User: The target is a YopX family protein from Clostridium: MSRFKFRIWDNANLKMYNKAIVGNFPETVPMVLIEGNWLHIEPKLCEVMQCTGIKDINKQFIYEGDICEVTYCNFDGKPYDNSLIREVKWKSSSYRLCENYCGTELSSSLTTKDIFSVKVIGNIYEGIKDEFYKSVSKC

The starting nanobody, numbered sequentially along its chain, is: QVQLVESGGGLVQPGGSLRLSCAASRSSLDVILMGWYRQAPGKERESVASHMGPDLTGYADSVKGRFTISRDNAKNTVYLQMNSLKPEDTAVYYCTTKDFDRDERSWGQGTQVTVSS

This is the structural model for those sequences.
Amino acid sequence: MSRFKFRIWDNANLKMYNKAIVGNFPETVPMVLIEGNWLHIEPKLCEVMQCTGIKDINKQFIYEGDICEVTYCNFDGKPYDNSLIREVKWKSSSYRLCENYCGTELSSSLTTKDIFSVKVIGNIYEGIKDEFYKSVSKC
Amino acid sequence: QVQLVESGGGLVQPGGSLRLSCAASRSSLDVILMGWYRQAPGKERESVASHMGPDLTGYADSVKGRFTISRDNAKNTVYLQMNSLKPEDTAVYYCTTKDFDRDERSWGQGTQVTVSS
Repeated sequence: MSRFKFRIWDNANLKMYNKAIVGNFPETVPMVLIEGNWLHIEPKLCEVMQCTGIKDINKQFIYEGDICEVTYCNFDGKPYDNSLIREVKWKSSSYRLCENYCGTELSSSLTTKDIFSVKVIGNIYEGIKDEFYKSVSKC
Repeated sequence: QVQLVESGGGLVQPGGSLRLSCAASRSSLDVILMGWYRQAPGKERESVASHMGPDLTGYADSVKGRFTISRDNAKNTVYLQMNSLKPEDTAVYYCTTKDFDRDERSWGQGTQVTVSS
């Protein structure tokens, strides 16, 4: 059910629409709700993000393109003291928490039992309140 | 199946250094927890160090400041630099991984480290 929720980033107006649908007939047609009307957005001018159906620690749904603070468990099942900052992507037939590290993309399944917590802190189009845009590490 | 190949063990004097290596045979691991355990004779196997990222390392209290874990993701290899070795560090050291996607834990064959005067 919640996997059929979408949000749409409008590249032309630099605006996020959280009330969105995606039609698939006759072609894929993204639509957003503006002032009570469903309006088409040109597919080449927008980015569609699907809800993963999974909630973060604040009970907010996690979407593709979300930026998350992720705390993993160690071998003993205890949380690490530090967290990682990762982006939610559809990759390898699953939703994954991804980061770029020294030219290599590392990821884990969003549903792995070895995650202690996930917190949505922003998304790749709107950013986060803090200075998040720095790379994770230098090589 | 992930195969782990350890190397770098040996005999060393107290205060000496050794560098252990563990190469994973699988060509691509998206995210894995890699680390080292050790087992001394008559004791239970214990965690030594773990690595999941540059800022996600963990160490046993007994080795903090002396041992450093590092990882080369391009080679699927983890290293354990062991400095200021003590006789109580004598053990068989095992490389281990956990593949979070498959919920799968793998162990190496072990490499002997002996610290003896």

Every structure and binding outcome here is a computer prediction, not a measurement.

The first trial is S50M/F100Y. The binder's S50, in CDR2, touches the target's F75 and hydrogen bonds to Y80. F100, in CDR3, lies against the target's Y72 and D114, with a backbone hydrogen bond to T112. What happens?

Advisor: Computed binding goes down, so the starting design stays. The model cannot place this variant reliably, leaving no new contacts to read. Both side chains grow, and either could crowd the interface.

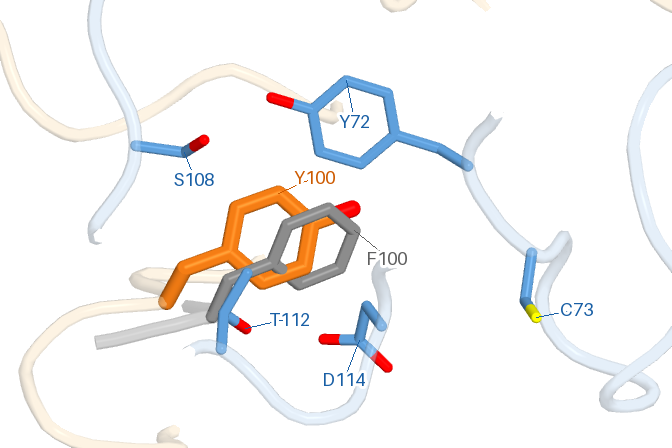
F100Y is shown near the target's Y72, T112 and D114, with the old side chain gray, the new one orange and target residues blue. Dashes in these pictures mark polar contacts in a single prediction; the text follows the consensus of the predictions, so the two can differ.

User: What about L33T/D101S? The binder's L33, in CDR1, rests on the target's N74, F75 and Y80, while D101, in CDR3, forms a salt bridge with R96 and a hydrogen bond to the S109 backbone.

Advisor: Computed binding holds about level, and neither mutation is kept. T33 reaches only the target's F75, and S101 just grazes R96. The lost contacts cost surprisingly little, suggesting that the salt bridge is dispensable.

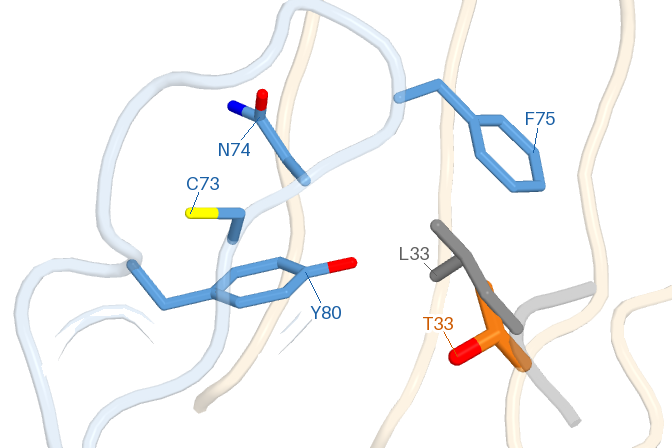
L33T is shown with the target's N74, F75 and Y80.

User: Next is T57I, in CDR2, where the threonine only brushes the target's Y80.

Advisor: There is little change in computed binding, so T57 stays. Isoleucine also only brushes Y80, probably sitting too far toward the edge to bury its extra hydrophobic surface.

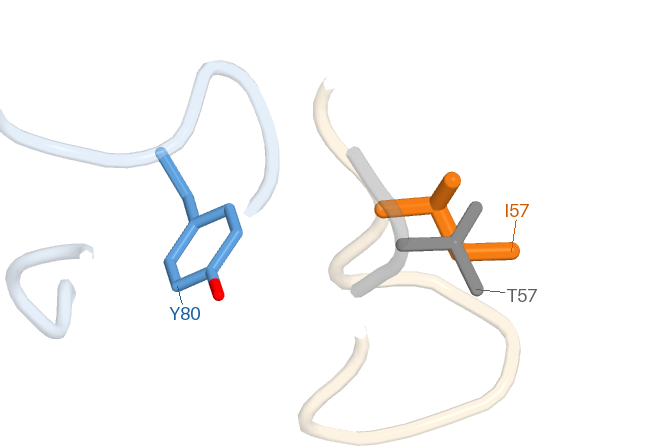
T57I is shown with the target's Y80.

User: How does S50V fare alone, replacing the serine that touches the target's F75 and hydrogen bonds to Y80?

Advisor: It sends computed binding down and is dropped. No dependable binding pose emerges. Valine lacks the hydroxyl and adds a branched side chain, so this spot may favor something small and polar.

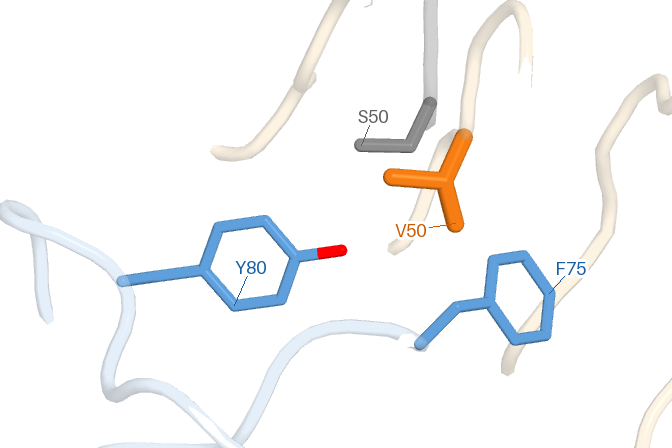
S50V is shown beside the target's F75 and Y80.

User: And L33M, at the leucine resting on the target's N74, F75 and Y80?

Advisor: Computed binding goes up, making this the best design so far. M33 touches the same three residues, so the contacts alone don't explain the gain. Its flexible, unbranched chain may settle more comfortably against the two aromatic rings.

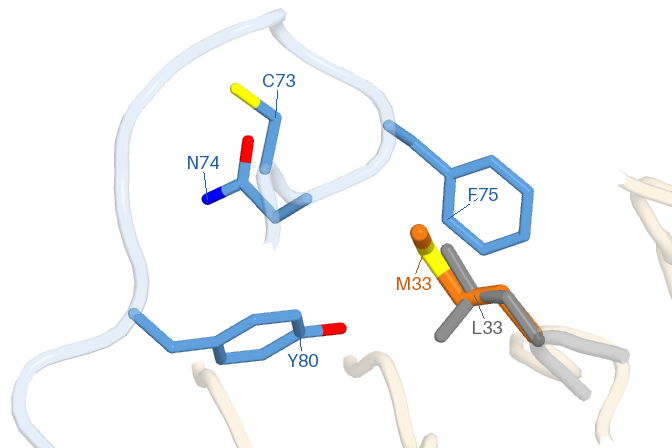
L33M is shown among the target's N74, F75 and Y80.

User: With M33 in place, the next trial is L56R/F100R. The binder's L56, in CDR2, sits against the target's Y80, N82 and L84, and F100 against Y72 and D114.

Advisor: Computed binding falls sharply, with no trustworthy pose, and both are discarded. Burying charged arginines where hydrophobic side chains sat is probably costly, though their separate effects are unknown.

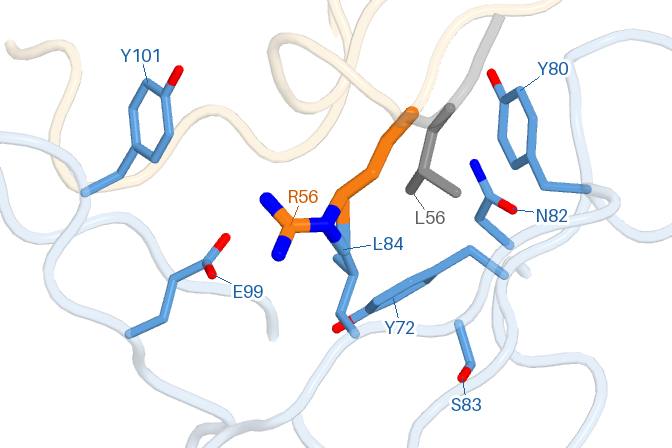
L56R is shown near the target's Y80, N82 and L84.

User: What does M33F/T96Y do? The binder's M33 contacts the target's N74, F75 and Y80, and T96, in CDR3, also contacts F75.

Advisor: Down goes computed binding, by a wide margin, so M33 and T96 remain. The model finds no convincing arrangement for the complex. Two added rings may overfill the space that receives the target's F75.

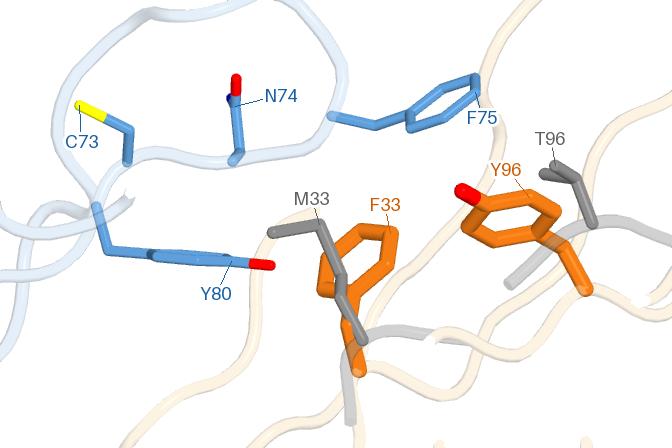
M33F and T96Y are shown around the target's N74, F75 and Y80.

User: Then comes G53L, in CDR2. The glycine has no consistent contact with the target.

Advisor: Computed binding goes up substantially, and G53L joins M33 in the best design so far. L53 lies against the target's L106. The binder's P54 also gains contact with L84, and F100 with S108. Leucine likely covers a hydrophobic surface that glycine left bare, and may help seat the loop.

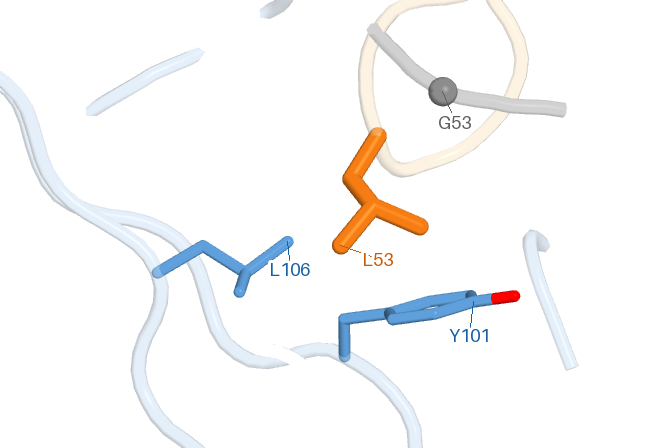
G53L is shown with the target's Y101 and L106.

User: On that design, how about S50R/D55S? The binder's S50 touches the target's F75 and Y80, hydrogen bonding to the latter, and D55, in CDR2, now forms a salt bridge with K138.

Advisor: The pair takes computed binding steeply down and is not kept. R50 touches the target's N74 and Y80 but loses F75 and the hydrogen bond. S55 trades the salt bridge for a backbone hydrogen bond to N82, and the binder's framework S47 loses its hydrogen bond to D76. Arginine may be too large here, in line with the other replacements of S50, but D55S could contribute.

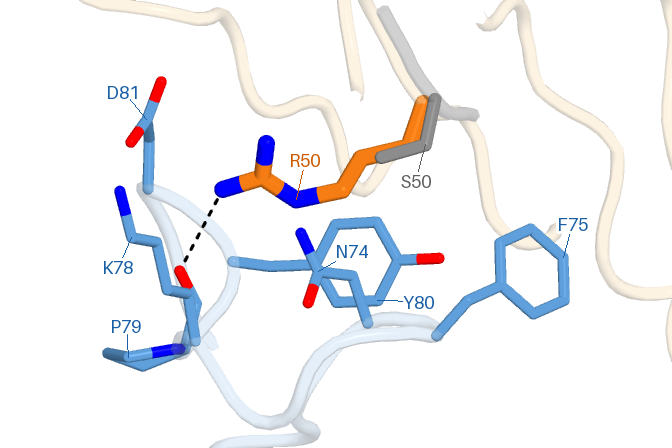
S50R is shown near the target's N74, F75 and Y80.

User: Next is T97S/D103S, both in CDR3. T97 grazes the target's F75, and D103 makes a salt bridge with K113.

Advisor: Computed binding is essentially unchanged, and the best design so far stands. Each serine only skims the same partner. The lost salt bridge may be exposed to water, where charge pairs often add little.

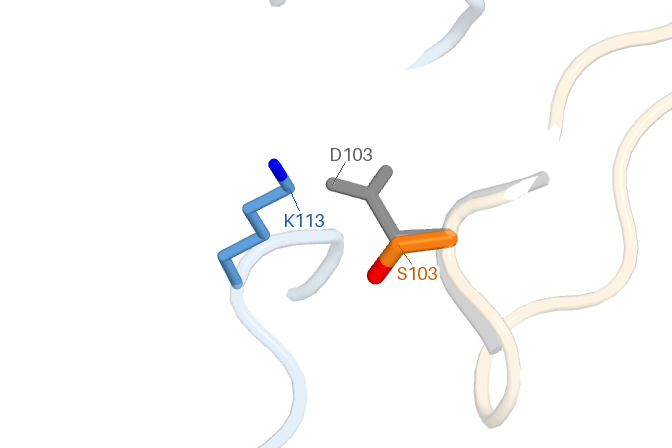
D103S is shown with the target's K113.

User: What if D55W replaces the aspartate paired with the target's K138?

Advisor: Computed binding goes down, so D55 stays. W55 touches the target's L84, Y101 and K138 and makes a backbone hydrogen bond to N82. However, the binder's L53 shifts from L106 to L84 and Y101, and P54 loses L84 and E99. The large ring seems to displace its neighbors while also giving up the charge pair.

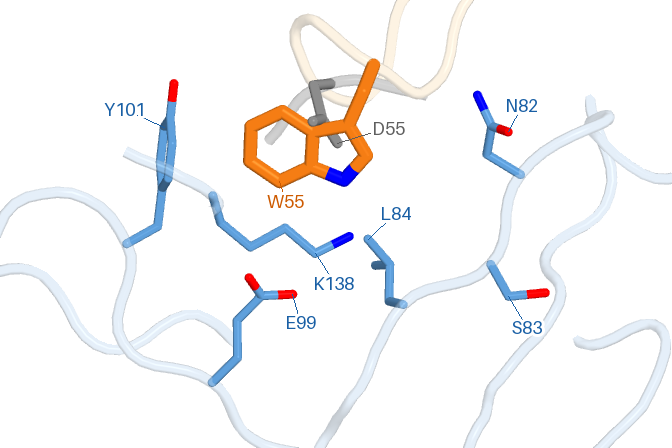
D55W is shown among the target's N82, L84, Y101 and K138.

User: And L53I/L56M? The binder's L53 meets the target's L106, and L56 meets Y80, N82 and L84.

Advisor: These lower computed binding, and both leucines are retained. I53 still touches the target's L106, while M56 keeps the old partners and adds Y72 and S83. The contacts don't account for the decline; leucine's shape may simply fit better at one or both sites.

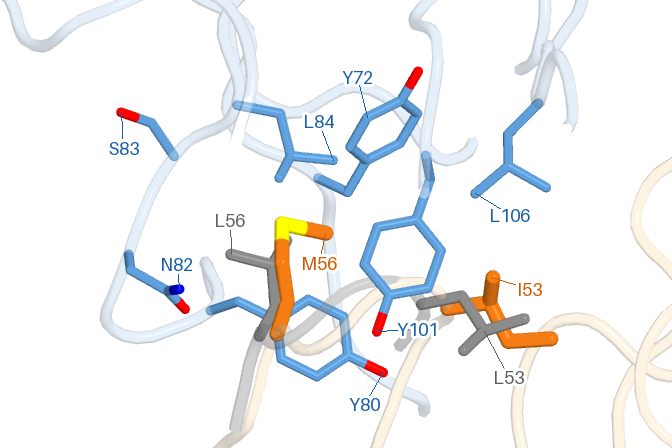
L53I and L56M are shown with the target's Y80, N82, L84 and L106.

User: The next trial is P54G/D103T. The binder's P54, in CDR2, nestles against the target's L84, E99, Y101 and L106, and D103 pairs with K113.

Advisor: Computed binding drops, and neither carries forward. G54 scarcely reaches the proline's four partners, and T103 has no lasting contact. Since losing the D103 salt bridge was tolerated earlier, the glycine is the likelier cause: it removes hydrophobic surface and probably loosens the loop.

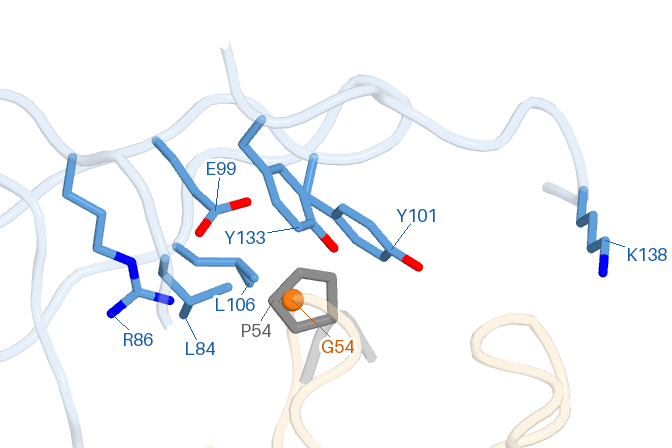
P54G is shown with the target's L84, E99, Y101 and L106.

User: How does L56F do, at the leucine against the target's Y80, N82 and L84?

Advisor: Computed binding goes far down, so L56 remains. F56 keeps those partners and adds S83, but the binder's P54 loses the target's E99 and L106, and S50 no longer lies as closely against Y80. The rigid ring may wedge CDR2 out of position.

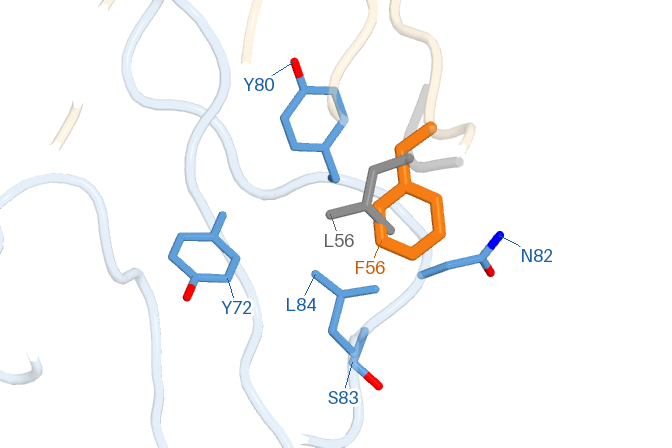
L56F is shown beside the target's Y80, N82, S83 and L84.

User: What about M52S/D101Y? The binder's M52, in CDR2, touches the target's Y72 and Y80, and D101 has its salt bridge with R96.

Advisor: Computed binding stays about where it was, and the pair is left behind. S52 keeps only the target's Y80, and Y101 of the binder finds no regular partner. The binder's S50 loses its hydrogen bond to Y80, but D55 and T57 gain backbone hydrogen bonds to the target's N82, and T57 also to D81. These may offset the losses.

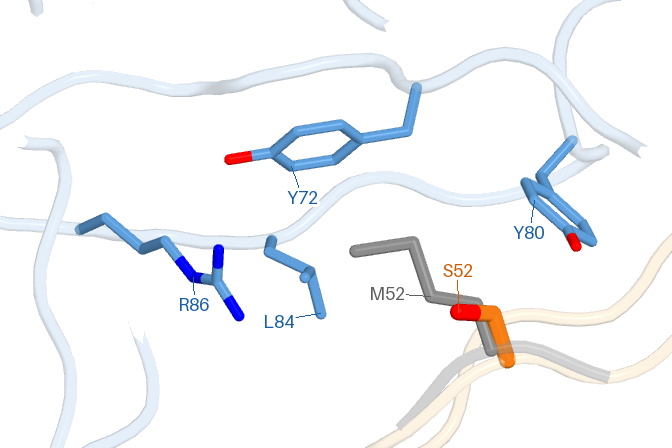
M52S is shown near the target's Y72 and Y80.

User: Next, P54T alone replaces the proline that meets the target's L84, E99, Y101 and L106.

Advisor: The result is a large fall in computed binding, and P54 stays. Threonine holds on to only the target's Y101. As with glycine, the loop probably misses proline's compact, nonpolar ring and the backbone shape it enforces.

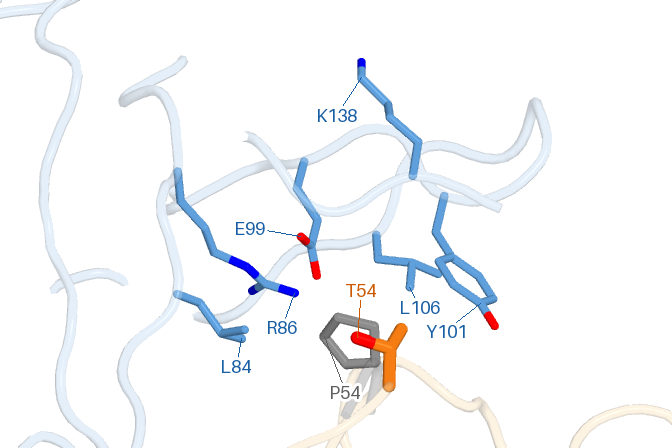
P54T is shown with the target's L84, E99, Y101 and L106.

User: And G58D/R105Q? The binder's G58, in CDR2, hardly reaches the target's Y80, while R105, in CDR3, leans on F75.

Advisor: Computed binding goes up, and both mutations are kept. D58 hydrogen bonds to the target's N74 and lies against Y80, while Q105 maintains contact with F75. The new hydrogen bond is a plausible reason, though removing arginine's charge could also matter, and neither mutation is tested alone.

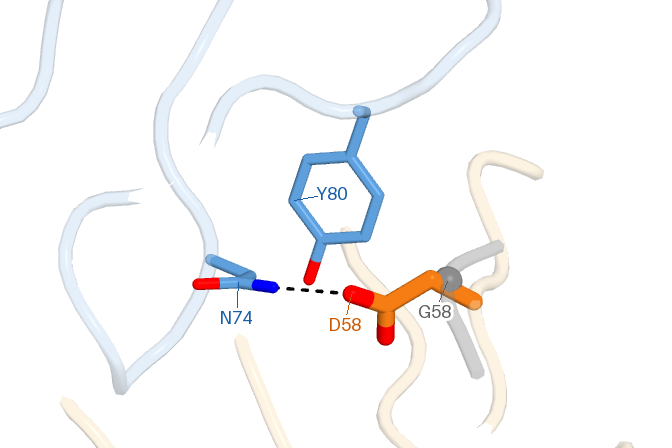
G58D is shown with the target's N74 and Y80.

User: Which design is best overall, and what does this target want from a binder?

Advisor: The best carries L33M/G53L/G58D/R105Q, and its computed binding is far above that of the start: QVQLVESGGGLVQPGGSLRLSCAASRSSLDVIMMGWYRQAPGKERESVASHMLPDLTDYADSVKGRFTISRDNAKNTVYLQMNSLKPEDTAVYYCTTKDFDRDEQSWGQGTQVTVSS

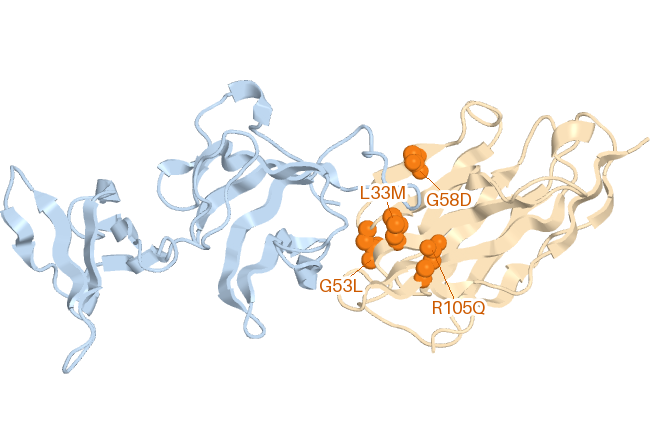
The final complex is shown with the target pale blue, the binder pale orange and the side chains that differ from the start as orange spheres.

The predictions favor a close fit around the target's F75 and Y80. The binder's M33, Y37, S50, T96, K98 and Q105 surround F75, with flexible methionine preferred at 33 and small serine at 50. Aspartate at 58, within reach of the target's N74, looks useful together with glutamine at 105.

They also favor covering the target's L84, Y101 and L106 with medium-sized hydrophobic side chains from CDR2: leucine at 53, proline at 54 and leucine at 56. F100 is worth keeping against the target's Y72, although it is only ever changed alongside another mutation.

The binder's salt bridges from 101 and 103 appear to matter little. The predictions argue against enlarging S50, replacing P54, adding bulky rings at 55, at 56 or at 33 and 96 together, and putting arginines into the hydrophobic contacts.